Client: My target is a hemerythrin HHE cation binding domain protein from Cyanophyceae: MAKVKNILDLIEEDHRKVEKLLQEIEKTKDPQKSQEIFKEIYKELNLHAQAEELVFYPAMQEYEETKQYIEEAEQEHISAEIILEQLTSISAEDSEFSTKIQDLKQQVKHHVEEEEKEIFAAVRQYIDEQELEQMGKKFQATKLRLAPNIEVAMA

The starting design is a 69-residue minibinder: SEEELLAIILIKRLAIVLHIYAEVREEARRSSDDEDREEEEEEEERLLRFAGRIQREIPEALRRIRDRQ

Where does it sit?

Consultant: Two binder helices lie against a largely helical site. The first meets the target's Ile78 and Ile82, its acidic Glu53, Glu81 and Glu85, and farther along its Arg145, Leu146 and Asn149. The second covers target Leu54 and reaches target Glu74. All structures and outcomes here are computed predictions, untested by experiment.

Client: What does Leu5Ile + Ile16His + Arg53Tyr do to the binder?

Consultant: It ranks lower than the start, which stays. The original residues touch target Gln86, Asn149 and Glu74, respectively, the last through a salt bridge that tyrosine cannot form. The variant has no reliable placement on the target, so its contacts offer no explanation.

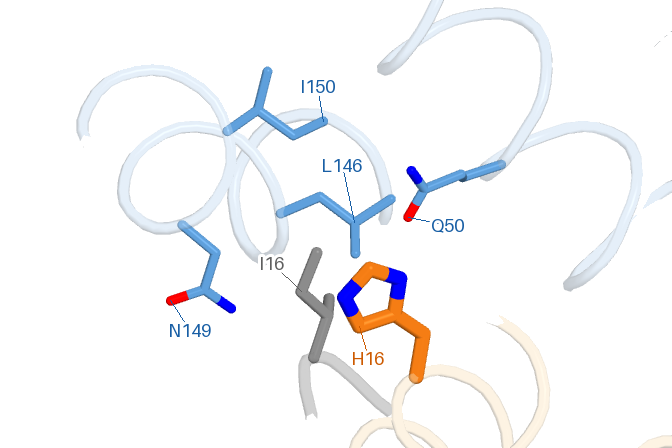
Ile16His near target Gln50, Leu146 and Asn149, with the old side chain gray, the new one orange and target residues blue. The close-ups each come from a single predicted structure, whose polar contacts are dashed; the text follows the consensus of the predictions, so the two can differ.

Client: And Lys12Asn + Ile16Ser + His19Thr?

Consultant: The ranking hardly moves, so the start remains. Binder position 12 loses its salt bridge to target Glu85. Ser16 trades packing on target Asn149 for a hydrogen bond to target Gln50, while Thr19 preserves the hydrogen bond to Asn149. Gains and losses may cancel.

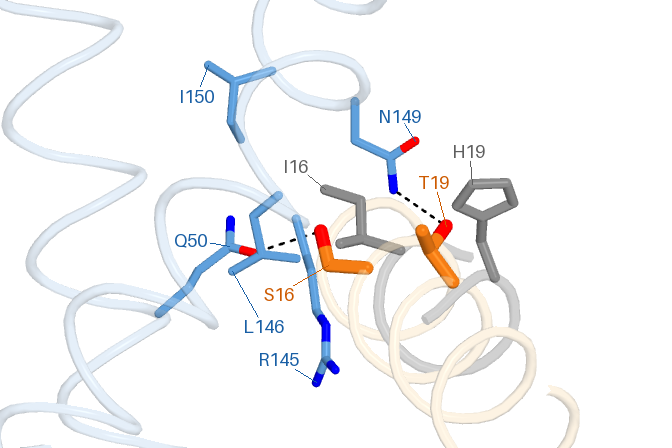
Ile16Ser and His19Thr with target Gln50, Leu146 and Asn149.

Client: What about Leu47Phe + Phe50Met, on the second helix?

Consultant: The modelled interface improves greatly, making this the best design so far. Phe47 keeps leucine's contact with target Leu54 and also reaches target Arg145, while Met50 still covers target Glu53 and Leu54. Binder Glu43 gains a salt bridge to Arg145, though binder His19 loses its hydrogen bond. A ring beside a flexible methionine may fit this patch better, but neither substitution can be credited alone.

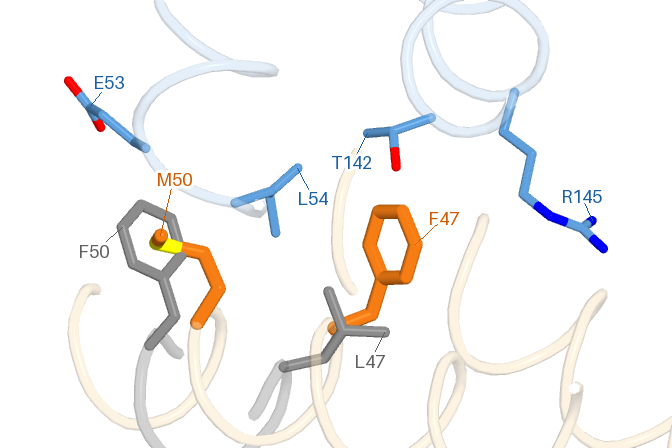
Leu47Phe and Phe50Met with target Glu53, Leu54 and Arg145.

Client: Building on that pair, how does Arg13Lys fare?

Consultant: It ranks worse and is set aside. Lysine retains the salt bridges to target Glu53 and Glu81 but lacks arginine's packing against target Gln50. That contact may matter in addition to the charge.

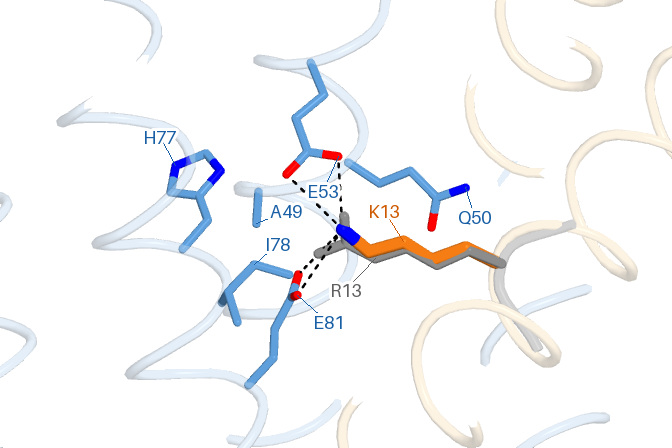
Arg13Lys among target Gln50, Glu53 and Glu81.

Client: What happens with Ile16Asn + Ile20Leu + Glu27Gln?

Consultant: This is predicted to diminish binding sharply. Asn16 leaves target Asn149 for target Gln50 and Leu146, Leu20 keeps the same partners, and Gln27 reduces a salt bridge with target Arg145 to a hydrogen bond. Binder Val24 and Glu43 also lose interactions with that arginine, so disruption around it is a plausible cause.

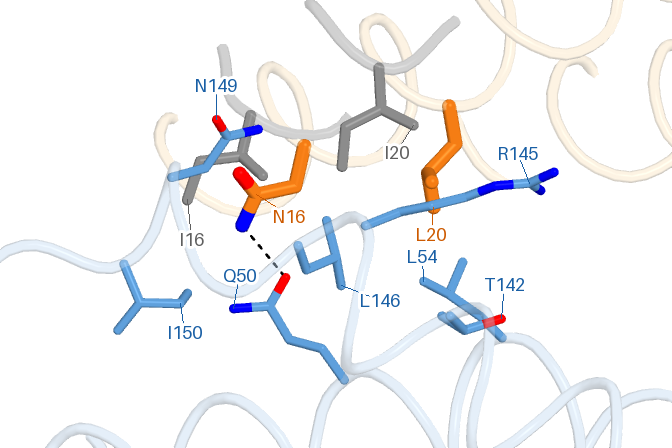
Ile16Asn and Ile20Leu with target Gln50, Arg145, Leu146 and Asn149.

Client: And Ile20Phe + Glu27Asp?

Consultant: The modelled interface deteriorates. Phe20 adds target Leu54 and Thr142 to isoleucine's partners, Arg145 and Leu146, but the shorter Asp27 no longer pairs with Arg145. The binder shifts, perhaps to accommodate the ring.

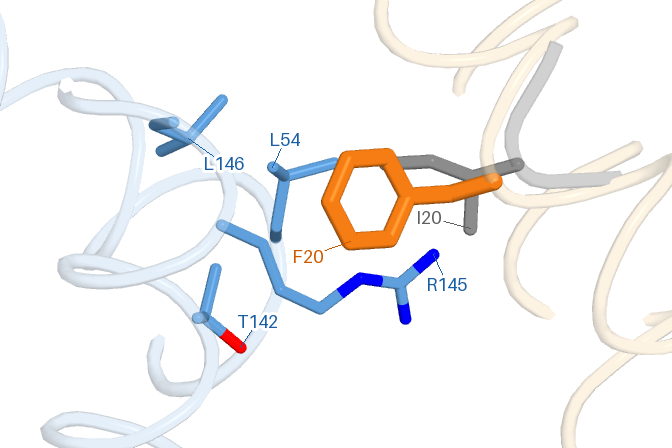
Ile20Phe near target Leu54, Thr142, Arg145 and Leu146, with the old binder overlaid on the new pose.

Client: What does Glu43Leu do alone?

Consultant: It ranks far lower. The binder's glutamate both lies against target Arg145 and pairs with its charge, whereas leucine only grazes target Leu54. This suggests that an acidic partner for Arg145 is valuable here.

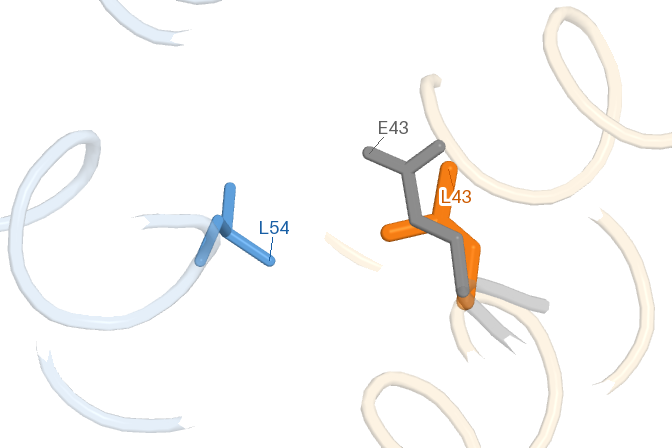
Glu43Leu beside target Leu54, with the old binder overlaid on the new pose.

Client: How about Ile16His by itself?

Consultant: It is expected to hurt considerably. Isoleucine rests on target Asn149, while histidine hydrogen-bonds to target Gln50 and the Asn149 backbone and also packs against target Leu146 and Ile150. However, target Arg145 loses its contact with binder Val24 and its salt bridge with binder Glu43. The local gains seem to cost more useful interactions elsewhere.

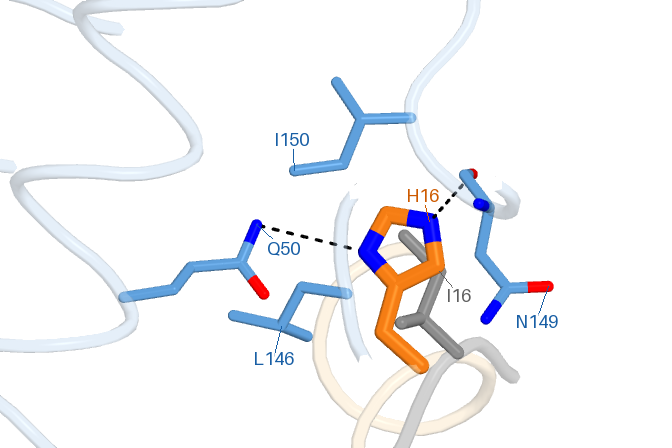
Ile16His with target Gln50, Leu146, Asn149 and Ile150.

Client: What of Leu6Ala + Ile11Gln + Asp36Glu?

Consultant: That variant ranks worse. Leu6 sits against target Ile78, which the small alanine scarcely reaches, and binder positions 11 and 36 have no lasting target contact before or after. The bridge from binder Glu43 to target Arg145 also disappears, so either loss could contribute.

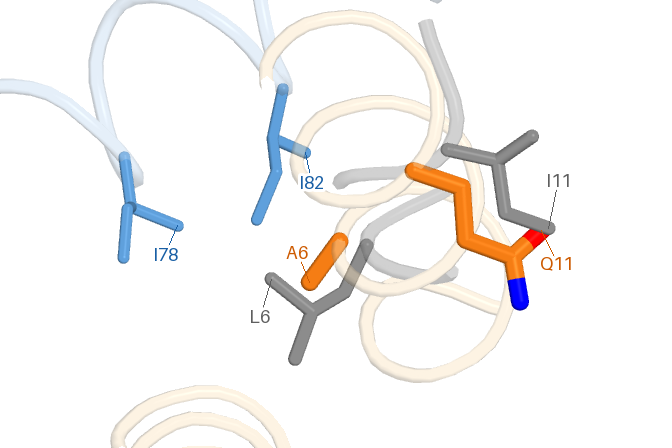
Leu6Ala and Ile11Gln with target Ile78 and Ile82.

Client: And Glu27Gly?

Consultant: The ranking is essentially unchanged, and Glu27 stays. Glycine removes a salt bridge to target Arg145, apparently at little cost. Compare Glu43Leu: two binder glutamates pairing with the same arginine need not be equally important.

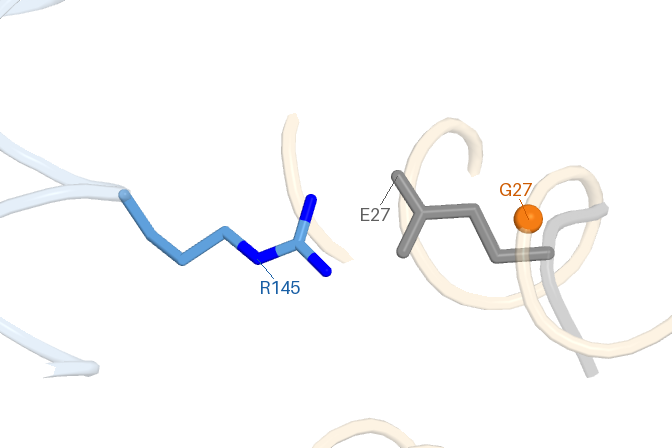
Glu27Gly beside target Arg145.

Client: What follows from Lys12Glu + Arg46Glu?

Consultant: The modelled interface deteriorates badly. Glu46 exchanges arginine's packing on target Leu54 for a salt bridge to target Lys138. Glu12 puts a negative charge beside target Glu85, where lysine offers an attractive one. That repulsion and the lost packing probably outweigh the new bridge.

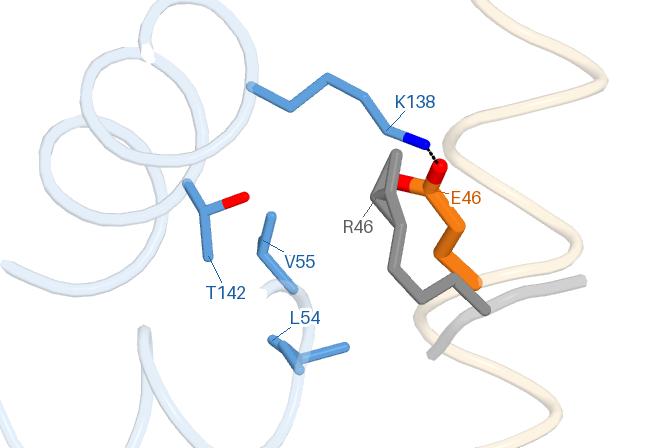
Arg46Glu with target Leu54, Val55 and Lys138.

Client: How does Lys12Tyr + Arg53Asn compare?

Consultant: It ranks lower than the best design so far. The binder gives up salt bridges to target Glu85 and Glu74, and neither neutral replacement finds a stable partner. Positive charge appears to suit this acidic surface, although the two losses cannot be separated.

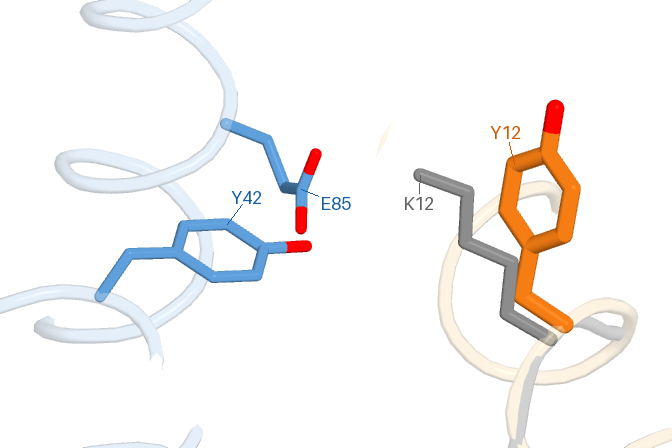
Lys12Tyr near target Tyr42 and Glu85.

Client: And Arg46Tyr?

Consultant: Binding is predicted to diminish greatly. Tyrosine keeps arginine's contact with target Leu54 and adds a hydrogen bond to its backbone. Meanwhile, binder Met50 loses target Glu53, and binder Glu57 comes near the like-charged target Glu74. The rigid ring may seat the second helix less well.

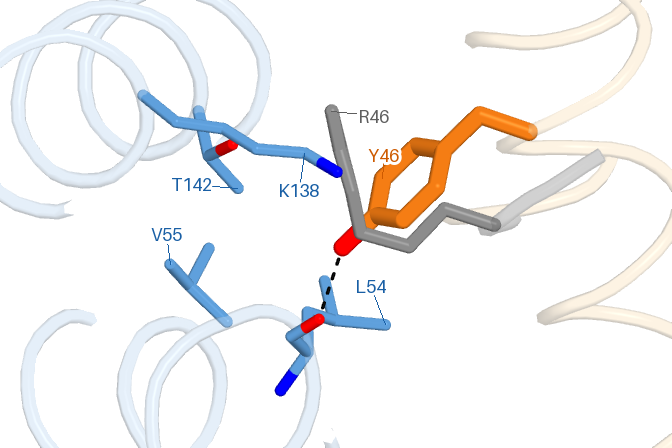
Arg46Tyr with target Leu54, Val55, Lys138 and Thr142.

Client: What about His19Arg?

Consultant: It ranks higher and becomes the best design so far. Histidine only brushes target Asn149 in this background, whereas arginine hydrogen-bonds to it, presumably helped by its longer reach. Binder Arg46 also gains contact with target Lys138.

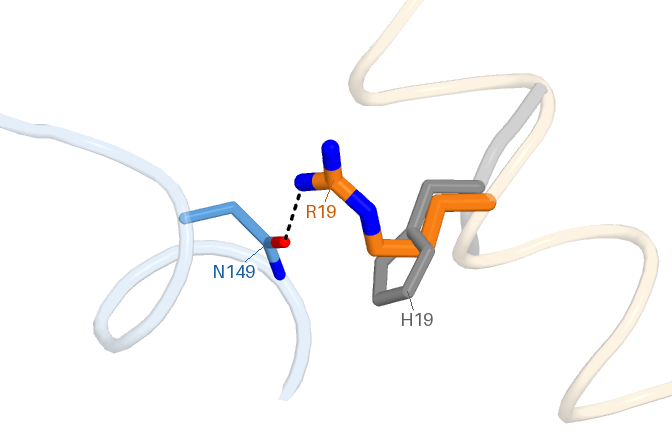
His19Arg beside target Asn149.

Client: With Arg19 in place, what does Leu5Thr + Arg13Lys + Ala61Val do?

Consultant: It is expected to help, and all three substitutions carry forward. Binder position 5 moves from target Gln86 to target Ile82 and Glu85, while position 61 still has no steady partner. Lys13 keeps both salt bridges and, this time, the packing on target Gln50. Since Arg13Lys alone ranks worse in the earlier background, its effect may depend on the other residues, or their gains may mask its cost.

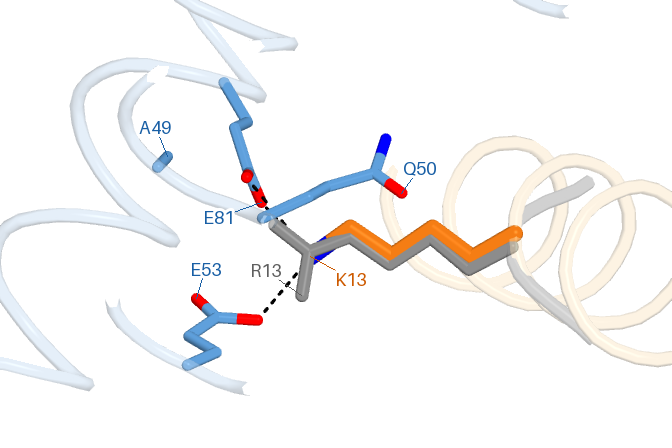
Arg13Lys with target Ala49, Gln50, Glu53 and Glu81.

Client: And Val24Trp + Glu27Gln + Glu43Gln?

Consultant: This ranks much worse. All three original residues engage target Arg145. Afterwards only Gln27 does, through a hydrogen bond, and the binder changes position. Neutralizing both acids probably contributes, as may the bulk of tryptophan.

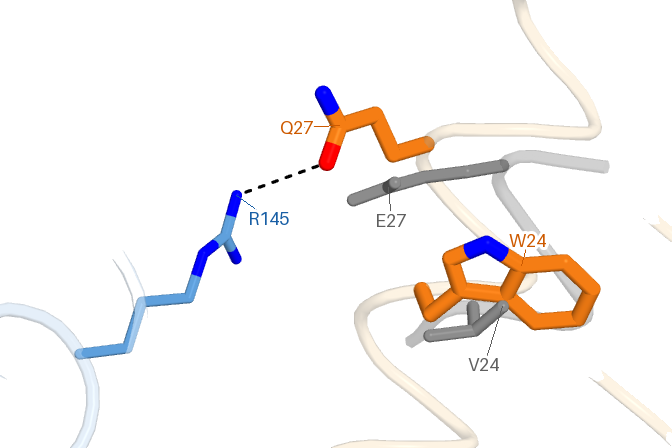
Val24Trp and Glu27Gln near target Arg145, with the old binder overlaid on the new pose.

Client: How does Ile20His + Arg53Glu fare?

Consultant: A large loss of binding is predicted. His20 touches target Leu54 instead of target Arg145 and Leu146, reversing the binder's charge at position 53 removes its bridge to target Glu74, and the binder is displaced. Both poorer nonpolar packing and the lost charge pair could be responsible.

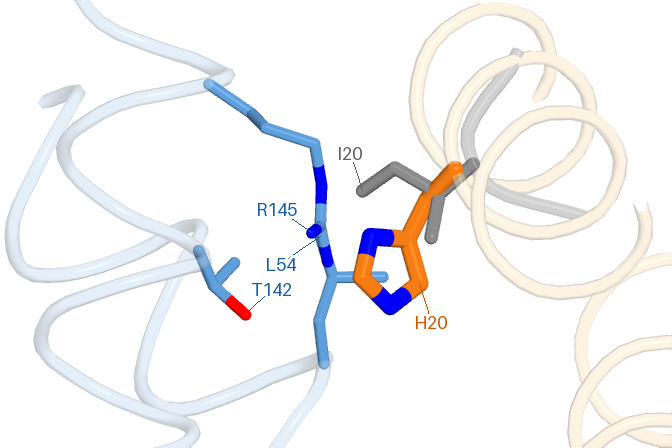
Ile20His near target Leu54, Thr142 and Arg145, with the old binder overlaid on the new pose.

Client: What about Glu27His + Met50Leu?

Consultant: The modelled interface deteriorates markedly. His27 drops the bridge to target Arg145. Leu50 keeps target Leu54 but loses target Glu53, and binder Arg46 comes off Leu54. Because glycine is tolerated at position 27, the branched leucine is the likelier cause, though histidine could have its own cost.

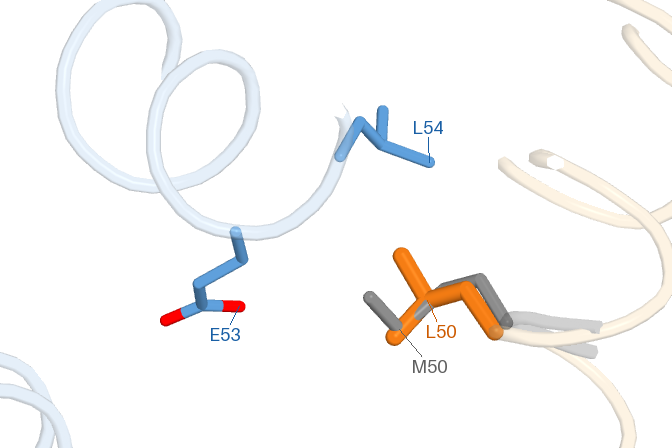
Met50Leu with target Glu53 and Leu54.

Client: Which design is best overall?

Consultant: The one carrying Leu5Thr + Arg13Lys + His19Arg + Leu47Phe + Phe50Met + Ala61Val. It ranks far higher than the start, and its interface is predicted with confidence.

Its sequence is: SEEETLAIILIKKLAIVLRIYAEVREEARRSSDDEDREEEEEEEERFLRMAGRIQREIPEVLRRIRDRQ

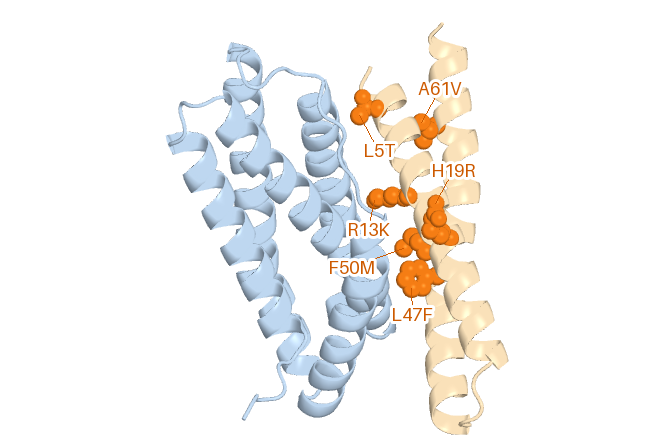
The final complex, with the target pale blue, the binder pale orange and side chains that differ from the start as orange spheres.

Client: So what does this target want from a binder?

Consultant: The predictions favor nonpolar packing flanked by matching charges. The binder's Phe47 and Met50, as a pair, cover target Leu54 alongside binder Arg46. Binder Ile20 lies against target Arg145 and Leu146, while binder Thr5 and Ile9 cover target Ile82.

They also favor positive side chains at binder positions 12, 13 and 53, facing the target's glutamates, and a long hydrogen-bond donor at 19 for target Asn149. An acid at binder position 43 appears to be the important partner for target Arg145, with the one at 27 more dispensable.

On the binder, they argue against histidine at 16, tyrosine at 46 and leucine at 43, each unfavorable alone. With less certainty, since these come in combinations, they disfavor rings at 20, leucine at 50 and acids at 12 or 53. Extra local contacts are a poor trade in these predictions when they disturb the arrangement around target Leu54 and Arg145.